The surface this binder covers lies on a bacterial plasmid stabilization protein, where the start of the chain, neighbouring strands and short helical stretches form a largely greasy patch with a polar rim. Every structure here is computed, and every verdict rests on a prediction about the interface, never on a measured affinity.

The target: MRLVITEKAEKDLAGLDRRTSQRIRDAFDVMITNVNMVDLKKLKGTRDRWRLRVGDYRVLLQIVGDEATVYALRVKHRKEAYK

The starting minibinder, 87 residues long: MSPAQRALAEFKRNRSYSAAEMLRAVAAAVDSKDPGAGPLLYGVSQRISSEGDLAELRRLYEEARRKDPERAAEFAFFLKARGLENQ

A model of the two together, with the target as the first chain:
């Protein structure tokens, strides 16, 4: 299972303090290696979008099953995540 | 392309395959440790809905995890993505 952090998600992460950014990146590794240890929820009304919760942050994901790939699309604070 | 990768592409192109035919392809991929078994399992899971067929798919997933531990995390991910974990 591959993880791809998109340019937009990298930019979102770069805007966070180093500890918060690293905590989110560590959660990505846990998600790929042990999916039942993370707070992952499918977004209703979407075919392939998911939300990973890490503390006060939400990561928008896209799962592309044919590629065995998860794309991290955006990283937003929970108060911003509804856009 | 591996046999499982070819099967998934064919199932996507031709929607007339039965659940039994698709499940047999998953079983073969699991048995042979086909590198395309995870994507095939997930793709087939999205095309079947009967409780009996989903139960068979879950059993095949558990067998795949046991037989191919190097891919166990991928299988677990796909099972959770389909909503079949712990069922």
């Amino acid at each position: 299972m591959r993880l791809v952090i998109t340019e937009k998600a990298e930019k979102d992460l770069a805007g966070l303090d180093r500890r918060t950014s690293q905590r989110i990146r560590d959660a990505f590794d846990v998600m790929i290696t042990n999916v039942n240890m993370v707070d992952l929820k499918k977004l209703k009304g979407t075919r392939d979008r998911w939300r990973l919760r890490v503390g006060d942050y939400r990561v928008l994901l896209q799962i592309v099953g044919d590629e065995a790939t998860v794309y991290a699309l955006r990283v937003k604070h929970r108060k911003e995540a509804y856009k | 392309m591996s046999p499982a990768q070819r099967a998934l592409a064919e199932f996507k192109r031709n929607r007339s395959y039965s659940a039994a035919e698709m499940l047999r392809a998953v079983a073969a991929a699991v048995d042979s440790k086909d590198p395309g078994a995870g994507p095939l399992l997930y793709g087939v899971s999205q095309r079947i809905s009967s409780e009996g067929d989903l139960a068979e798919l879950r059993r095949l997933y558990e067998e795949a995890r046991r037989k191919d531990p190097e891919r166990a995390a991928e299988f677990a991910f796909f099972l959770k993505a389909r909503g079949l974990e712990n069922q």

The binder lays its fifth helix, residues such as Phe77 and Phe78, across the patch, while its first and third helices reach the target's Gly65 and Asp66. Each step makes a few swaps in the incumbent, the best design so far. Swapped residues are always the binder's, and the residues they touch are the target's.

What does L8H+A76I do, given that Leu8 in the first helix only grazes Asp66 and Ala76 in the fifth only grazes Val35? The variant ranks lower, and the prediction cannot settle where it binds. Such light contacts explain little, though either swap might disturb the binder's own packing.

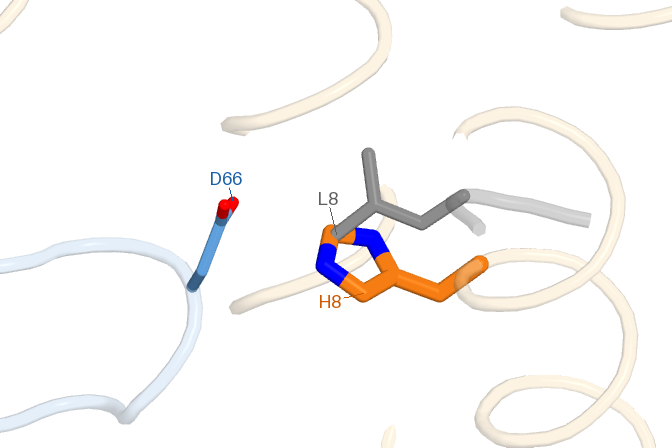
L8H near Asp66, with the old side chain gray, the new one orange and target residues blue. The close-ups each come from a single predicted structure, whose polar contacts are dashed; a bond that most other predictions lack is treated as absent in the text.

How about K12R+Y42W+F77L? Lys12 forms a salt bridge with Asp66, Tyr42 rests on Gly65, and Phe77 nestles among Met1, Met31, Val35, Ile63 and Val70. Predicted binding is weaker, with no reliable placement. Arginine keeps the charge, but leucine may underfill the phenyl ring's space, and tryptophan may crowd Gly65.

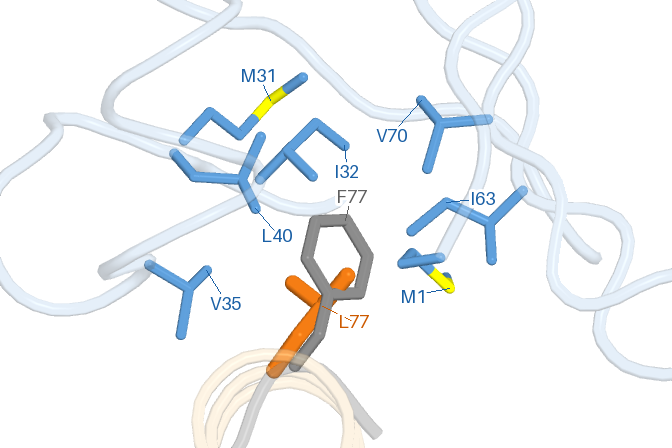
F77L, overlaid on the earlier pose, amid Met1, Met31, Val35, Ile63 and Val70.

Where does E74Q+F77E lead, changing the glutamate that lies against Met1 along with that same ring? It is expected to reduce affinity, and the docking becomes uncertain. Burying a carboxylate among hydrocarbons is costly, so Glu77 is the likelier culprit.

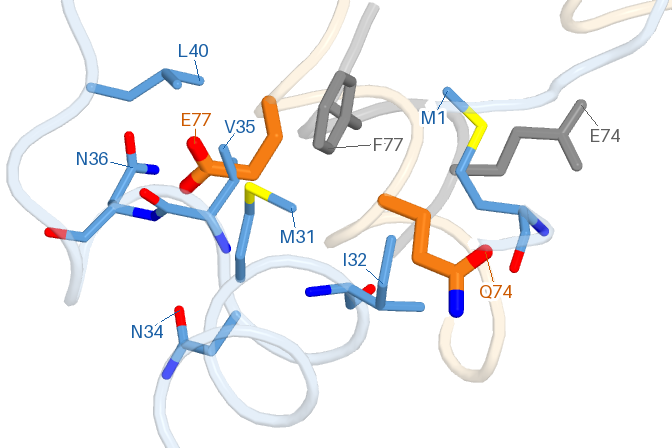
F77E and E74Q, overlaid on the earlier pose, near Met1, Met31 and Val35.

What of L8Y+A76I, which returns to the residues brushing Asp66 and Val35? It comes out behind in the prediction, again without a dependable binding mode. Both steps containing Ile76 also replace Leu8, so we cannot separate their effects.

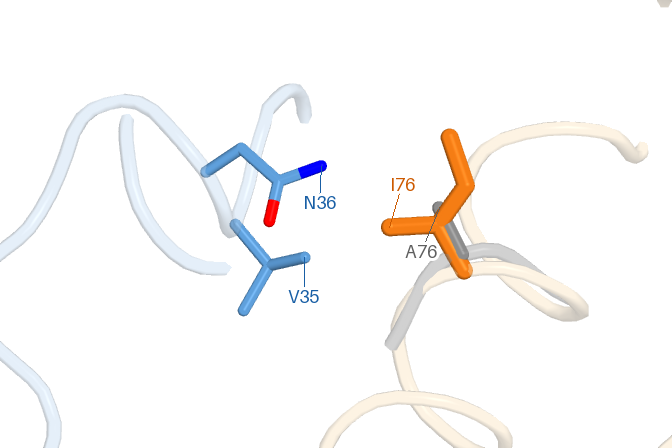
A76I, overlaid on the earlier pose, beside Val35 and Asn36.

What happens with R65I+R71N+A81V? Neither arginine, in the fourth helix and the following loop, keeps a contact with the target, while Ala81 in the fifth helix sits against Trp50. This design is predicted to bind more tightly and becomes the incumbent. Val81 stays on Trp50, Leu8 settles against Asp66, and the other two new residues make no lasting contact. Valine plausibly covers more of the indole ring, though the distant swaps may contribute.

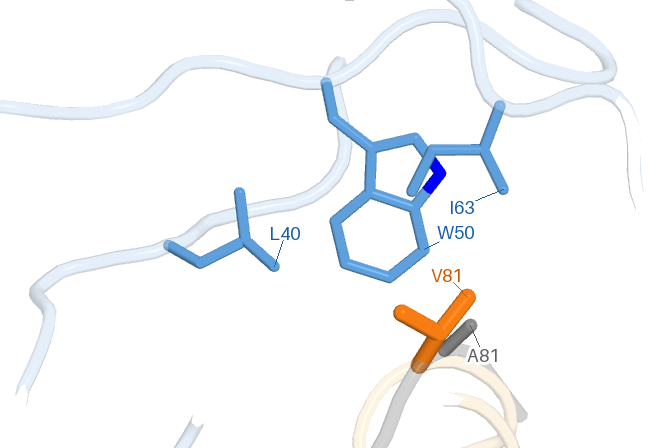
A81V beside Leu40, Trp50 and Ile63.

How does P39H+A73S fare, when Pro39 in the third helix leans on Asp66 and Ala73 in the fifth on Thr33? It ranks far lower and has no trustworthy placement. Perhaps these close approaches suit compact, nonpolar residues, as histidine adds bulk and serine a hydroxyl needing a partner.

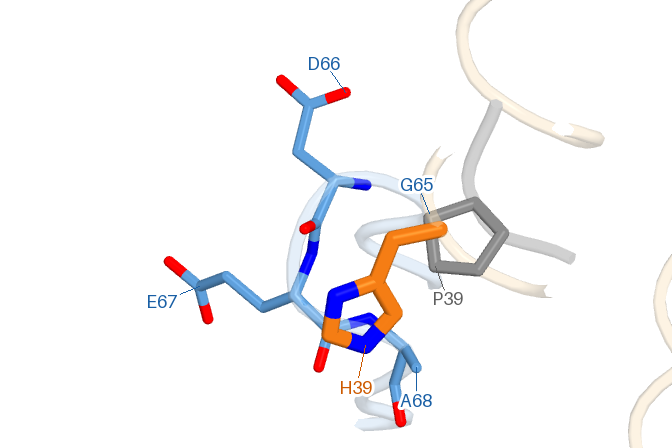
P39H next to Gly65, Asp66, Glu67 and Ala68.

And K12V+E74K+F78Y? Lys12 pairs with Asp66, Glu74 lies on Met1 and now hydrogen-bonds to its backbone, and Phe78 touches Met1, Gly65 and Ala68. Predicted binding is much weaker, and the complex is poorly defined. Any of them could be responsible: valine cannot form the salt bridge, lysine reverses a charge, and tyrosine brings a hydroxyl into a snug spot.

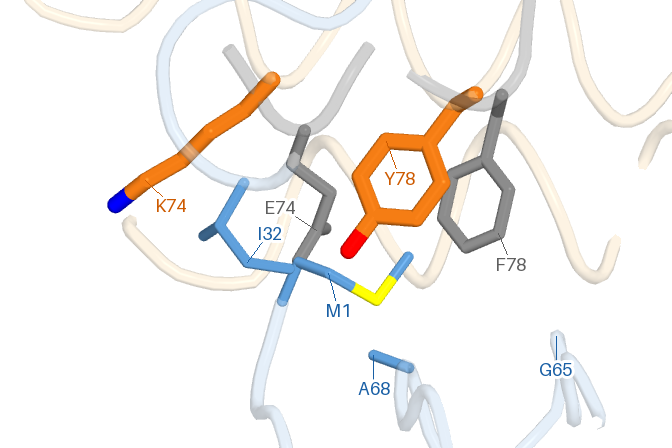
F78Y and E74K with Met1, Ile32, Gly65 and Ala68.

What follows from A73L+E74M+V81L, at the residues facing Thr33, Met1 and Trp50 respectively? The variant comes out behind in the prediction. Leu73 still meets Thr33, Leu81 reaches Ile63 as well as Trp50, and the binder's Leu84 and Glu85 join in on Trp50. Met74, however, lies on Met1 without the hydrogen bond, a loss that may outweigh the added packing.

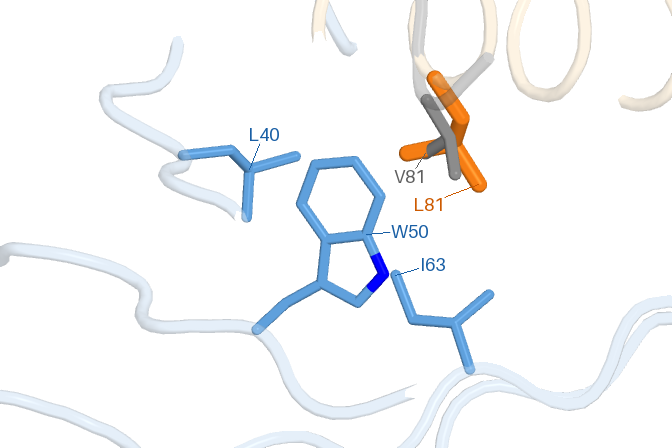
V81L against Leu40, Trp50 and Ile63.

What would E74A+E85S do, with Glu74 bonded to the Met1 backbone and Glu85, in the final loop, just brushing Asn36? It is expected to reduce affinity. Ala74 hardly reaches Met1, and Ser85 has no persistent partner. Glu74 had more to lose, which suggests that its reach and hydrogen bond matter.

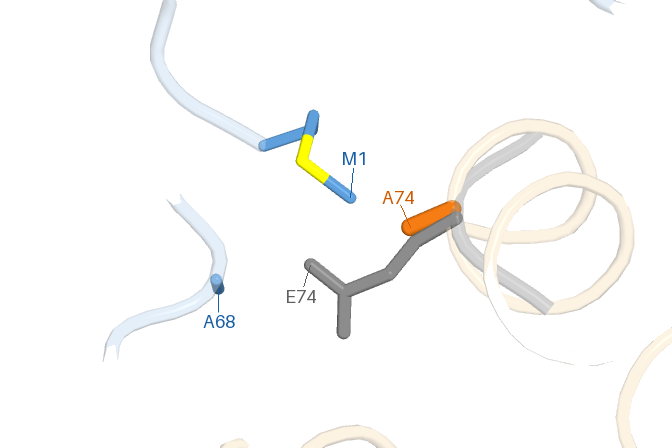
E74A near Met1 and Ala68.

How does the prediction treat L8I+F77A, where Leu8 rests on Asp66 and Phe77 occupies the greasy patch around Val35 and Ile63? The design ranks far lower, with no settled position on the target. A methyl group in place of the ring probably leaves a cavity, although Ile8 may share the blame.

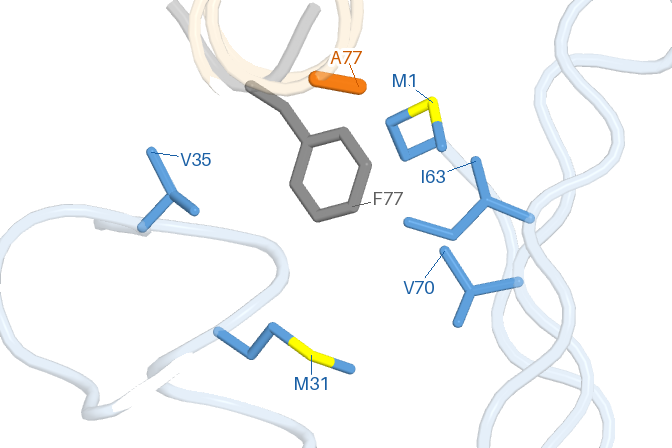
F77A, overlaid on the earlier pose, amid Met1, Met31, Val35, Ile63 and Val70.

What about F77A+F78Y+K80E, changing both rings that flank Met1 and the lysine lying along Val35? It is predicted to bind much more weakly, and its docking is unresolved. Ala77 presumably empties the centre of the interface, masking whatever the new hydroxyl and reversed charge do.

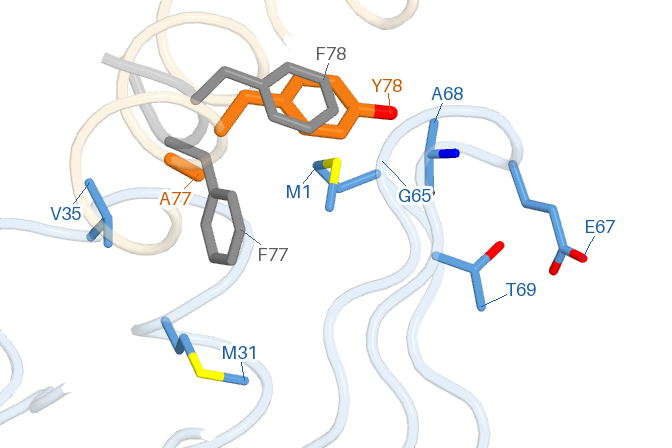
F77A and F78Y, overlaid on the earlier pose, near Met1, Val35, Gly65 and Ala68.

Where does L8Q+A37L+V81A land? Leu8 touches Asp66, Ala37 in the third helix has no regular target contact, and Val81 sits on Trp50. It falls far behind in the prediction, without a credible placement. Less cover for Trp50 may contribute, but the starting design docked with Ala81, so the other swaps are suspects too.

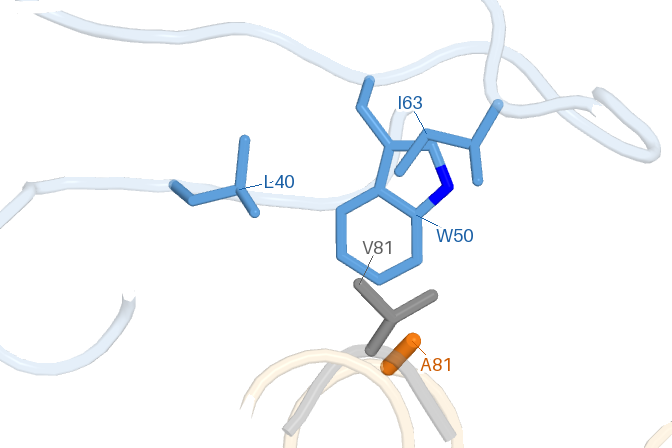
V81A, overlaid on the earlier pose, beside Leu40, Trp50 and Ile63.

What comes of R47N+A76R, when Arg47 in the third helix makes no lasting target contact and Ala76 skims Val35? The pair is expected to enhance affinity and gives us a new incumbent. Asn47 remains out of contact and Arg76 still only skims Val35, so the contacts do not explain the gain.

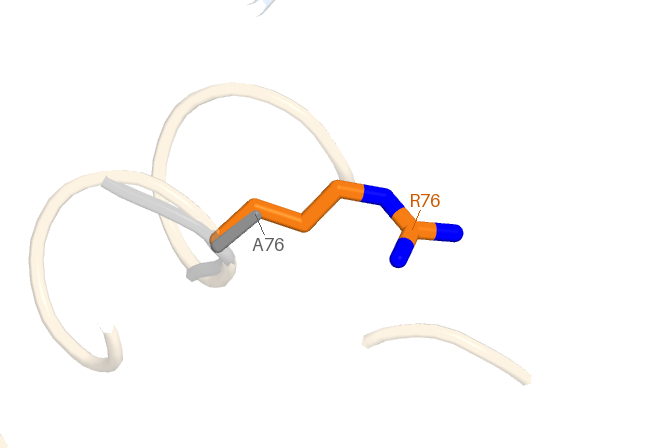
A76R, with no target residue close enough to draw.

What is the effect of L8R+F77N, with Leu8 once more just grazing Asp66 and Phe77 in its hydrophobic nest? Predicted binding is much weaker, and no binding mode stands out. Asparagine is small and polar, probably a poor match for that nest, and any attraction between Arg8 and Asp66 fails to compensate.

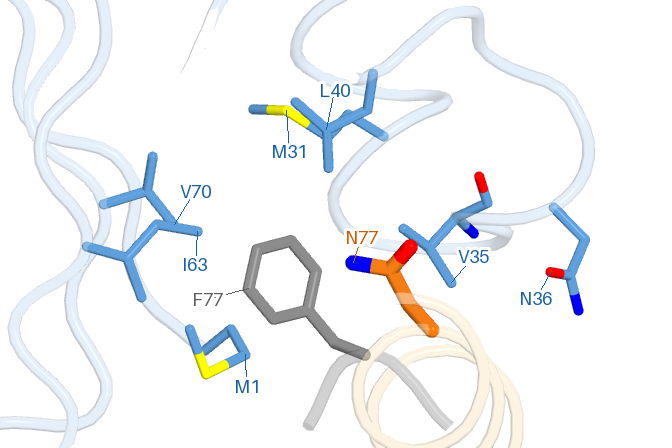
F77N, overlaid on the earlier pose, amid Met1, Met31, Val35, Ile63 and Val70.

How does L8F+E85Y compare? Leu8 is at the fringe of Asp66, and in this incumbent Glu85 hydrogen-bonds to Asn36. The variant ranks far lower. Phe8 presses on Asp66 while the binder's Lys12 loses its packing there, and Tyr85 merely brushes Asn36. The rings appear to come at the expense of better-matched polar partners.

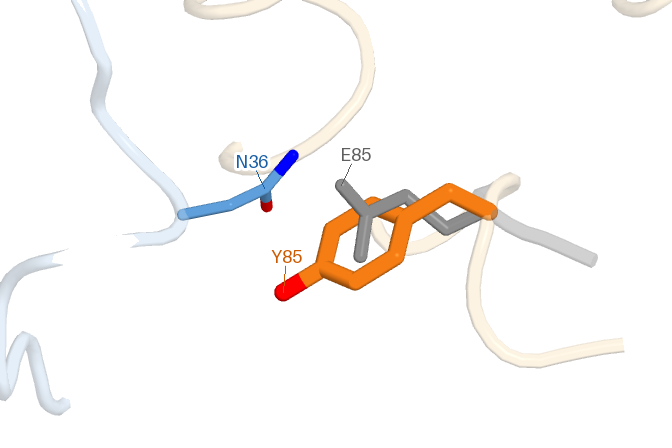
E85Y beside Asn36.

What can A27S+A28S+Y61F do, when neither the alanines in the second helix nor Tyr61 in the fourth stays in touch with the target? It comes out ahead in the prediction and takes over as the incumbent. The new residues make no steady contact either, so any benefit is presumably indirect, through the binder's own structure.

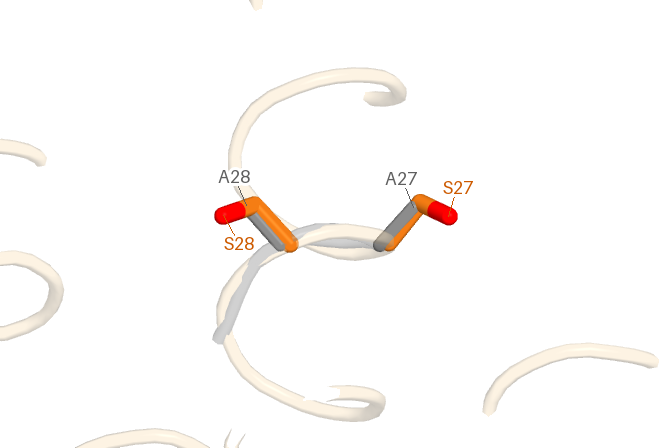
A27S and A28S, with no target residue near enough to show.

And L8I+A9E+Y42F? Leu8 grazes Asp66, its neighbour Ala9 has no stable target contact, and Tyr42 lies on Gly65. This variant is predicted to bind much more weakly. The three positions keep the same relations with the target, yet the binder's Glu85 loses its hydrogen bond to Asn36. A small shift of the binder might be responsible, but the contacts point to no single swap.

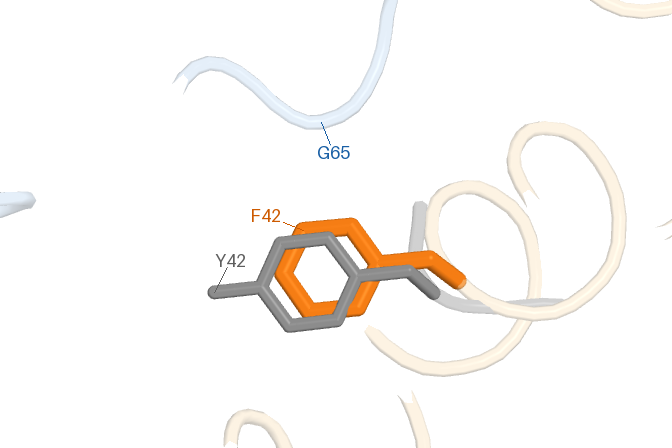
Y42F against Gly65.

What results from K12H+A73L+E74R, replacing the partners of Asp66, Thr33 and Met1 respectively? It ranks far lower, and the prediction finds no convincing arrangement. Histidine is short and mostly neutral, and arginine's side chain is a hydrogen-bond donor where glutamate's is an acceptor, so both polar links are probably lost.

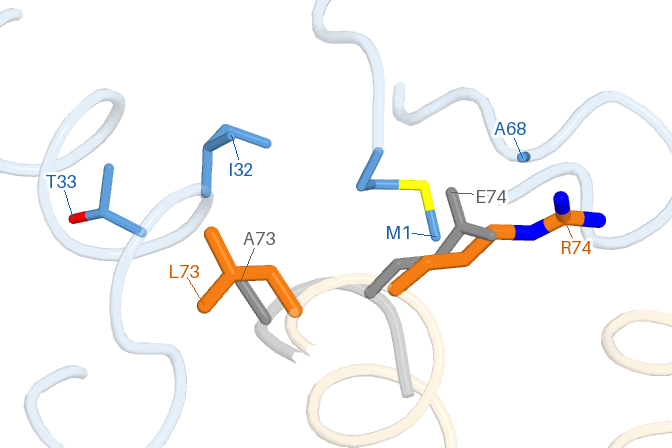
E74R and A73L near Met1, Ile32, Thr33 and Ala68.

What does Y42F+E74L+R76F bring, with Tyr42 on Gly65, Glu74 bonded to Met1 and Arg76 skimming Val35? It is expected to reduce affinity sharply, and the binder's placement is uncertain. Leucine's side chain cannot hydrogen-bond, which fits the other losses at position 74, though either phenylalanine could add to the damage.

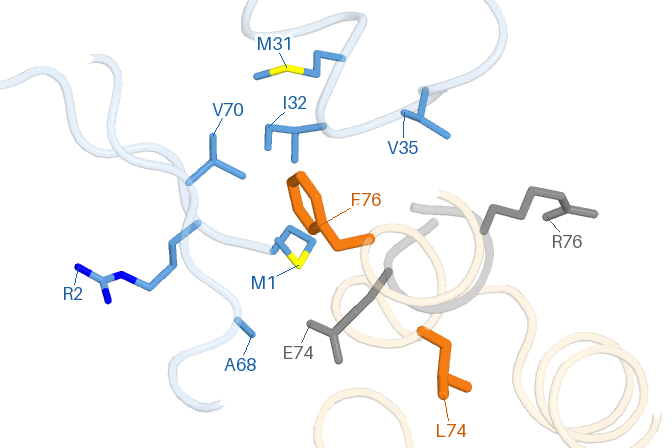
R76F and E74L, overlaid on the earlier pose, near Met1, Met31, Ile32 and Val35.

The best design overall carries R65I+R71N+A81V, R47N+A76R and A27S+A28S+Y61F. It ranks far higher than the start, and its interface is predicted with confidence.

Its sequence: MSPAQRALAEFKRNRSYSAAEMLRAVSSAVDSKDPGAGPLLYGVSQNISSEGDLAELRRLFEEAIRKDPENAAEFRFFLKVRGLENQ

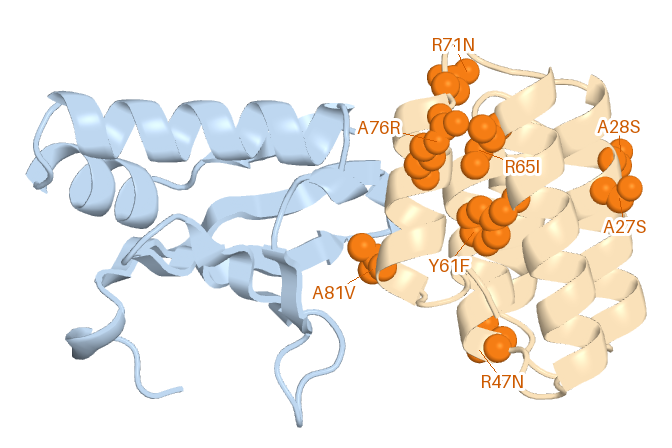
The final complex, with the target pale blue, the binder pale orange and side chains changed from the start as orange spheres.

What, then, does this target want? The predictions favor a hydrophobic centre supplied by the binder's fifth helix: Phe77 among Met1, Met31, Val35, Ile63 and Val70, Phe78 over Met1, Gly65 and Ala68, and a modestly sized Val81 against Trp50 and Ile63. Around it they favor matched polar partners, with Lys12 pairing with Asp66, Glu74 bonding to the Met1 backbone, and Lys80 and Glu85 bonding to Asn36. Ala73 on Thr33, Pro39 on Asp66 and Tyr42 on Gly65 complete the rim.

They disfavor smaller or polar residues at position 77 and trading polar links for greasy bulk. Every variant replacing Glu74 ranks lower, as does every one replacing Leu8, despite its light contact. Since swaps always come in groups, these preferences remain inferences. The predicted gains arrive with the main contacts preserved and mostly with changes away from the target, so the binder's own framework deserves attention too.